The target was the molybdopterin synthase catalytic subunit from a Chloroflexota bacterium.

Target sequence: MVTAKALDSSLIRSAVQTDESGAVIIFEGVVRNHHEGHSVVRLEYEAYVEMATTQILHVRDEILSTFREREVYEVMIQHRIGTLEIGDTSLIVAVSAAHRADAFEAALKAVDRVKETVPIWKKEWSADGAQWQEGLKPRP

Starting minibinder: SRENLSPEELRRIRERAVREMEEALRRGDPERLKRIMKEHLEEGLAEELWMAMRAIVRRDPSKKERLKRAMDEALRELQ

A model of the two together, with the target as the first chain:
């Protein structure tokens, strides 16, 4: 799911659990007050929403397929877009599985695949108001 | 046919997309850029296309707006 609304990990935590689950892993990507040595005061995420939604579903299906015989039961992925403040959650990945090792591994793989393949642009803003883009440092 | 491609073949497709889109950018050829994007989208290679675009922008962020404009147009035309 891609949404401009605040993400709620408690709702996704309840939804991902099954009676067969022995482990639930929740990953939250949270906006930090700095990135690569630079102060950050807010983030903006832009998405090709339909393409990003489709790709999130592909990542979910990829993980479920990869871990089918290792009893991973559910993967839920939500990404927030728009303007986010420090401490806001930008990404939730939730995994339920029979065993903790498979839940951790599936969650890590899912997070990595989202960051690699989901078409969402990130813009960072510093305390001095300069727009900071990935791969460039702001110039005063 | 994406499902029949190895990880190595998908990597080669992504790297070729980088080279072709960078050449279109170098030539100032937005129609070629859009055509490259539409071809990848039509072949089910959206993931490889995005990874290529991201790689280009990581090296040279000034190219982001031209890539974004071409992609916006490509998606609109494929609706």
């Amino acid at each position: 799911m891609v949404t401009a609304k605040a993400l709620d990990s408690s709702l996704i935590r309840s939804a991902v659990q099954t009676d067969e689950s022995g482990a639930v892993i929740i990953f939250e990507g949270v906006v930090r007050n700095h990135h690569e040595g630079h102060s950050v005061v807010r983030l903006e995420y832009e998405a090709y929403v339909e393409m990003a939604t489709t790709q999130i579903l592909h990542v979910r299906d990829e993980i479920l397929s990869t871990f089918r015989e290792r009893e991973v039961y559910e993967v839920m992925i939500q990404h927030r877009i728009g303007t986010l403040e420090i401490g806001d959650t930008s990404l939730i990945v939730a995994v339920s599985a029979a065993h903790r090792a498979d839940a951790f591994e599936a969650a890590l793989k899912a997070v990595d695949r989202v960051k690699e393949t989901v078409p969402i642009w990130k813009k960072e803003w510093s305390a001095d108001g300069a727009q900071w883009q990935e791969g460039l440092k702001p110039r005063p | 046919s994406r499902e029949n491609l190895s990880p190595e073949e998908l990597r080669r497709i992504r790297e070729r997309a980088v080279r072709e889109m960078e050449e279109a950018l170098r030539r100032g050829d937005p129609e070629r850029l859009k055509r490259i994007m539409k071809e990848h989208l039509e072949e089910g290679l959206a993931e490889e296309l995005w990874m290529a675009m991201r790689a280009i922008v990581r090296r040279d962020p000034s190219k982001k707006e031209r890539l974004k404009r071409a992609m916006d147009e490509a998606l609109r035309e494929l609706q």

All structures and effects on binding described here were predicted by computation, and none was measured in a laboratory.

## Mutant 1: E47W, P61W

In the starting binder, the initial template, E47 on helix 3 hydrogen-bonded to target Q55, formed a salt bridge with R113 and packed against T117, although it lay near the like-charged E62. Binder P61, on helix 4, rested on target loop residues G135 and L136. Predicted affinity decreased sharply with tryptophan at both positions, and no reliable binding mode emerged. Lost charge pairing or added bulk may have been responsible, but the two changes could not be separated.

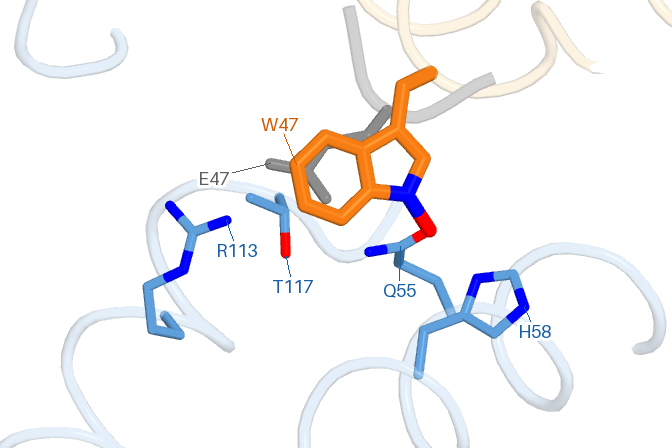
E47W is shown near target Q55, H58, R113 and T117, with the old side chain in gray, the new one in orange and target residues in blue. Here and below, any dashes link polar atoms that lie close in one sampled model; some don't hold up in repeat predictions, and the text doesn't count them.

## Mutant 2: M71H

Binder M71, on helix 4, packed against target Y48 and M51. Histidine here was computed to be highly unfavorable, leaving the binder's placement uncertain. A rigid, polar ring probably fitted this hydrophobic patch less well than flexible methionine.

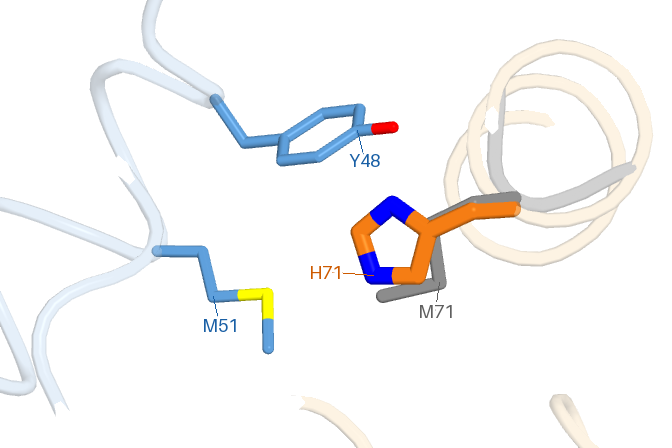
M71H is overlaid on the template's pose, beside target Y48 and M51.

## Mutant 3: A46L

Binder A46, on helix 3, only grazed target M51. With leucine, predicted affinity increased greatly, and the mutant became the template. L46 packed against target M51, suggesting that the longer nonpolar side chain buried hydrophobic surface that alanine could hardly reach.

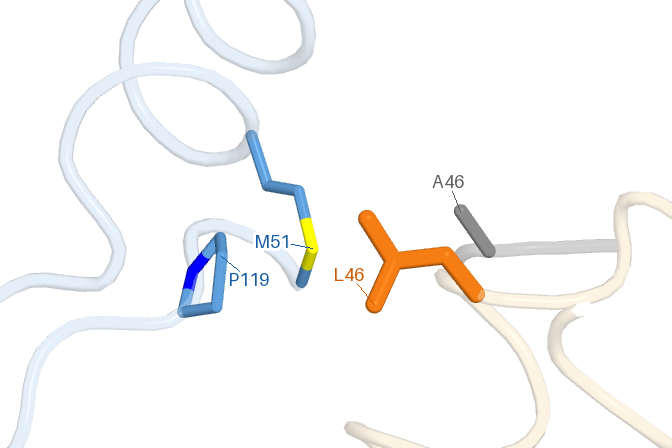
A46L is shown with target M51 and P119.

## Mutant 4: E47S, S62I

Binder E47 engaged target Q55, R113 and T117, while S62 on helix 4 brushed target L136. The pair of changes was computed to be unfavorable. S47 kept the hydrogen bond to Q55 and the contact with T117 but lost the R113 salt bridge. I62 found no stable partner, and binder L46 gained a contact with target Q55. The missing salt bridge was a plausible cause, though S62I may have contributed.

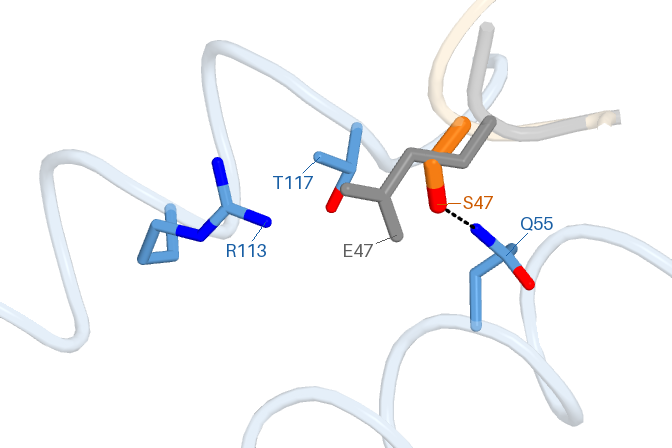
E47S is shown with target Q55, R113 and T117.

## Mutant 5: K68R

In the template, binder K68 on helix 4 formed a salt bridge with target E46 and lay against W121, both strand residues. Arginine brought a large decrease in predicted affinity. R68 kept both interactions but came close to positively charged target K123. Repulsion or the bulkier guanidinium group may have mattered; keeping the charge was evidently not enough.

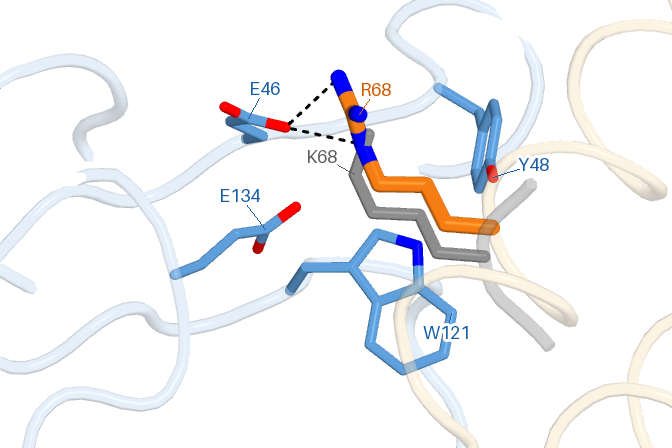
K68R is shown among target E46, Y48, W121 and E134.

## Mutant 6: E65R, K68M

Binder E65, on helix 4, made marginal contact with target Q133, and K68 interacted with target E46 and W121. Together the changes were computed to be strongly unfavorable, and the complex could not be modelled with confidence. Neutral methionine could not pair with E46, a likely cost, but the share of the charge reversal at 65 was unknown.

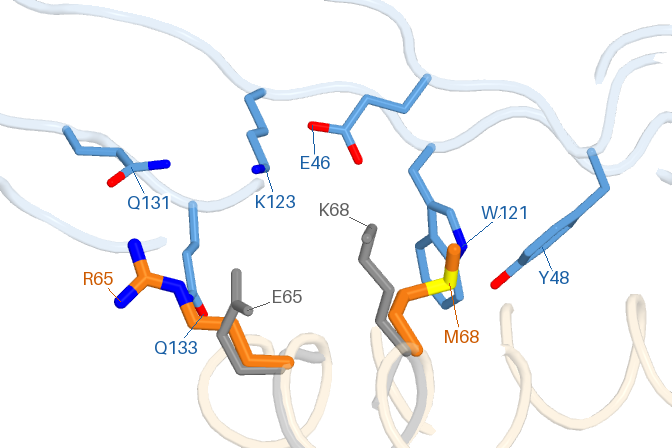
K68M and E65R are overlaid on the template's pose, near target E46, Y48, W121, K123, Q131 and Q133.

## Mutant 7: M21L, V57I

Binder M21, on helix 1, had no persistent target contact, and V57 on helix 3 scarcely reached target W121. Predicted affinity increased, and both changes entered the template. I57 packed against W121, whereas L21 remained out of contact. Isoleucine's extra carbon may have filled a gap beside the indole ring, although an indirect effect of M21L could not be excluded.

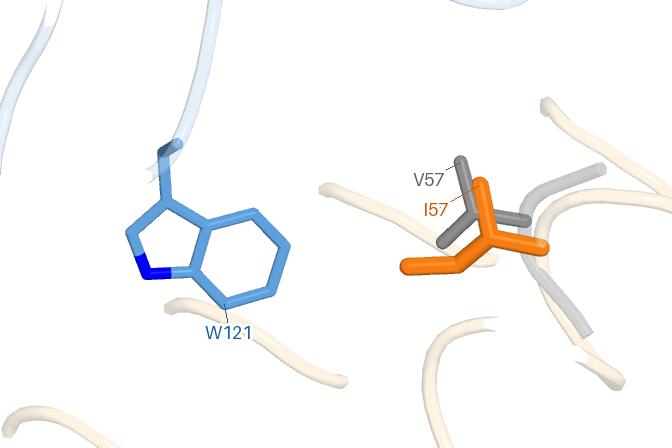
V57I is shown beside target W121.

## Mutant 8: E47R, K68E

These changes reversed the charges of binder E47, which paired with target R113, and binder K68, which paired with target E46. The combination was computed to be very unfavorable and yielded no dependable pose. In the template's arrangement, each salt bridge would have become a meeting of like charges, so either change could have been disruptive.

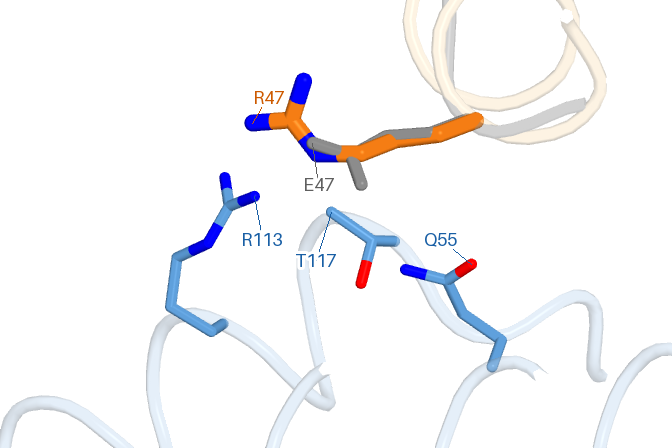
E47R is overlaid on the template's pose, near target Q55, R113 and T117.

## Mutant 9: E47K, R54L

Binder E47 contacted target Q55, R113 and T117. Further along helix 3, R54 hydrogen-bonded to the backbone of target K115 and packed against E116. Predicted affinity decreased steeply, and the binding mode was unresolved. Lysine would have faced the positive R113, and a leucine side chain could not donate the hydrogen bond; either or both may explain the loss.

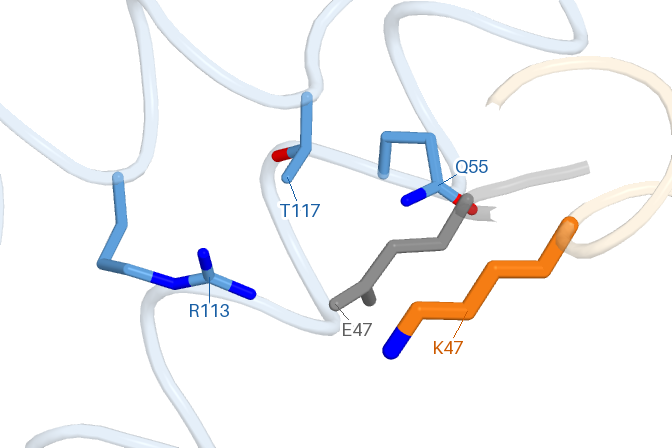
E47K is shown with target Q55, R113 and T117.

## Mutant 10: K64R, M71Q

Binder K64, on helix 4, lay against target W121 and E134 and hydrogen-bonded to the K122 backbone, while M71 packed on target Y48. This mutant was computed to be markedly unfavorable. R64 touched W121 and Q133 without the hydrogen bond, and Q71 contacted W121 instead of Y48. Binder R54 also lost its bond to the target K115 backbone. The changes appeared to unsettle the fit across both helices, though neither could be blamed alone.

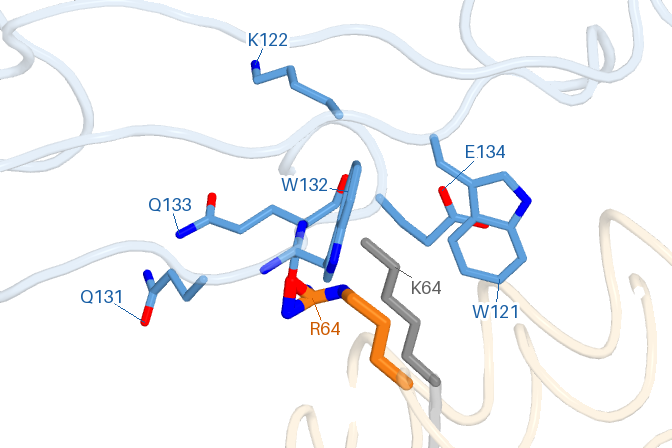
K64R is shown with target W121, K122, Q131, W132, Q133 and E134.

## Mutant 11: K64F, D72L

Binder K64 contacted target W121, E134 and the K122 backbone, and D72 on helix 4 hydrogen-bonded to target Y48. A large decrease in predicted affinity followed, with no trustworthy model of the complex. Neither hydrophobic side chain could make its predecessor's hydrogen bond, and any added packing presumably failed to compensate.

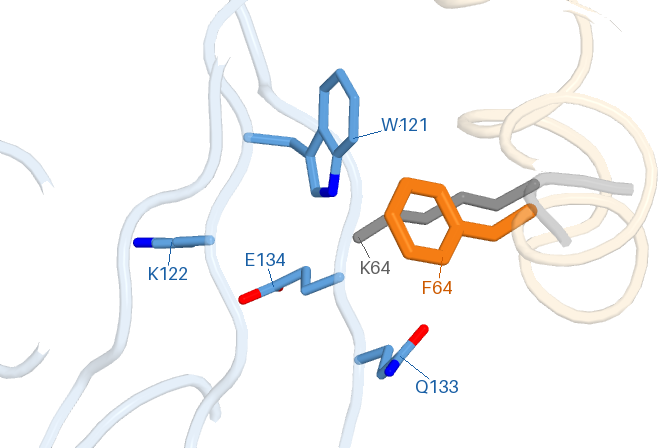
K64F is shown with target W121, K122, Q133 and E134.

## Mutant 12: K68M

Binder K68, the partner of target E46 and W121, was changed to methionine on its own. This was computed to be strongly unfavorable. M68 packed against Y48 and W121 and made a backbone hydrogen bond with Y48, but the salt bridge was gone. Also lost were binder W50's contact with target I120, binder I57's with W121, and binder K64's hydrogen bond to K122. Lysine therefore seemed to help hold its neighbors in register.

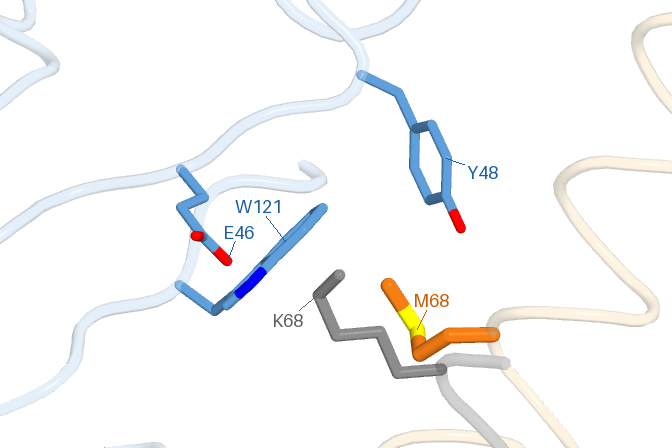
K68M is shown with target E46, Y48 and W121.

## Mutant 13: K68W

Tryptophan replaced binder K68 at its site between target E46 and W121. Predicted affinity decreased greatly, and no convincing pose was obtained. The indole offered no charge to E46 and was probably too broad for a site that suited a slender chain.

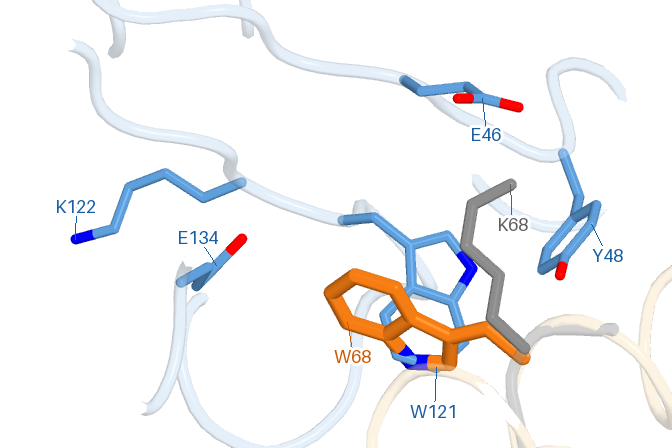
K68W is overlaid on the template's pose, near target E46, Y48, W121, K122 and E134.

## Mutant 14: L41V, K68M

Binder L41, on helix 2, lightly touched target M51, and K68 contacted target E46 and W121. The double change was computed to be highly unfavorable, and the binder's position was poorly defined. K68M alone had carried a large predicted penalty, so it could account for the result; L41V did not rescue it.

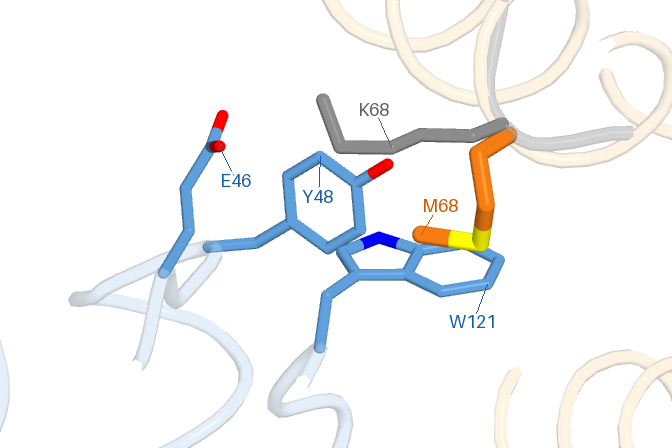
K68M is overlaid on the template's pose, beside target E46, Y48 and W121.

## Mutant 15: K68Y, D72W

Aromatic residues replaced binder K68, which met target E46 and W121, and binder D72, which hydrogen-bonded to target Y48. Predicted affinity decreased by a wide margin, without a credible bound arrangement. Two large rings a helical turn apart may have crowded the interface while displacing its polar interactions.

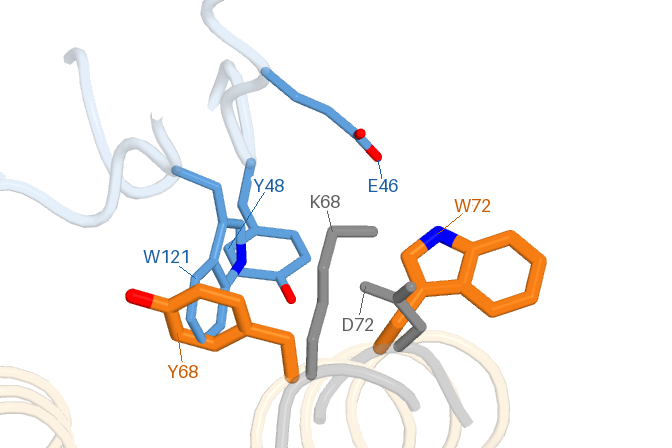
K68Y and D72W are overlaid on the template's pose, near target E46, Y48 and W121.

## Mutant 16: E42R, L75S

Binder E42, on helix 2, had no lasting contact with the target, while L75 on helix 4 packed against target Y48 and M51. The changes were computed to be favorable and were both carried into the template. R42 likewise stayed out of contact, and S75 touched only Y48. These contacts did not explain the gain, and neither change could be credited separately.

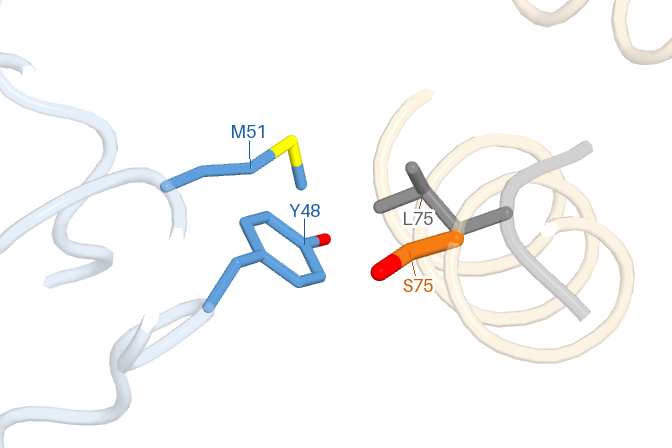
L75S is shown with target Y48 and M51.

## Mutant 17: I57L, M71I

Binder I57 packed against target W121, and binder M71 against target Y48. Predicted affinity decreased, so the template was retained. L57 and I71 kept the same partners, leaving no obvious cause. Altered branching may have worsened the fit against either aromatic ring.

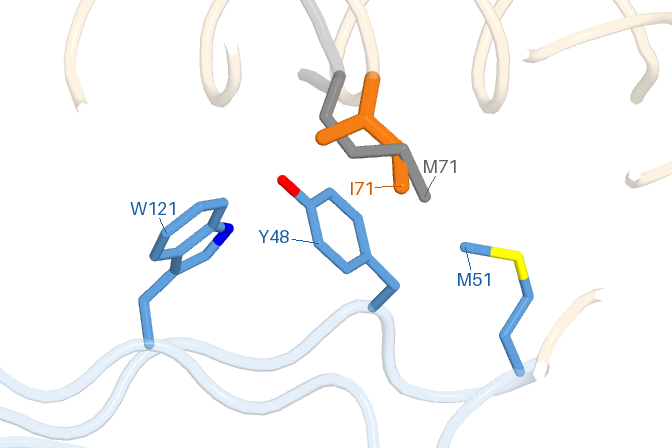
M71I is shown with target Y48, M51 and W121.

## Final design and target preferences

The best design was mutant 16, which carried M21L, E42R, A46L, V57I and L75S. Its interface was modelled with confidence, and its predicted affinity was far above that of the starting binder.

Final sequence: SRENLSPEELRRIRERAVRELEEALRRGDPERLKRIMKEHLREGLLEELWMAMRAIIRRDPSKKERLKRAMDEASRELQ

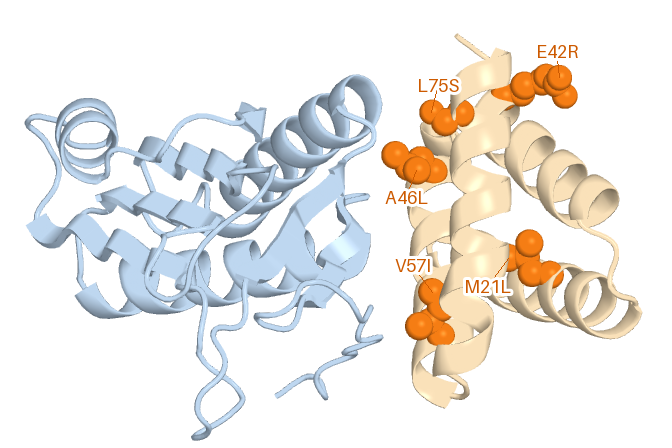
The final complex is shown with the target in pale blue, the binder in pale orange and the side chains that differ from the start as orange spheres.

The predictions favored a hydrophobic core, presented by binder helices 3 and 4, with closely fitted polar contacts around it. Binder W50 lay along target residues T117 to W121 and hydrogen-bonded to the V118 backbone, binder M51 touched target T117, and binder M53 packed on target W121; none of the three was varied. Binder P61 rested on target L136. Modest nonpolar enlargement was favored where contact had been marginal. Leucine at binder position 46, which reached target M51 and P119 in the final model, gave the only gain traceable to a single change. Isoleucine at 57, against W121, was part of another.

Among the polar positions, the predictions most clearly favored lysine at binder 68, paired with target E46 and lying against W121. Arginine, methionine and tryptophan each caused a large predicted loss on their own. Glutamate was preferred at binder 47, facing target Q55 and R113, as were the hydrogen-bonding R54, K64 and D72, directed at the target's K115 backbone, K122 backbone and Y48, respectively. These four were changed only in combination, so their individual weights were less certain. Beside target Y48, methionine was favored at binder 71, while serine was accommodated at 75 in the company of E42R.

The predictions argued against reversing the charges of the salt bridges, placing large aromatic or other nonpolar residues at the polar anchors, and putting polar side chains at binder 71. Even conservative changes, such as lysine to arginine at 68, could be computed to be costly while keeping the original contacts.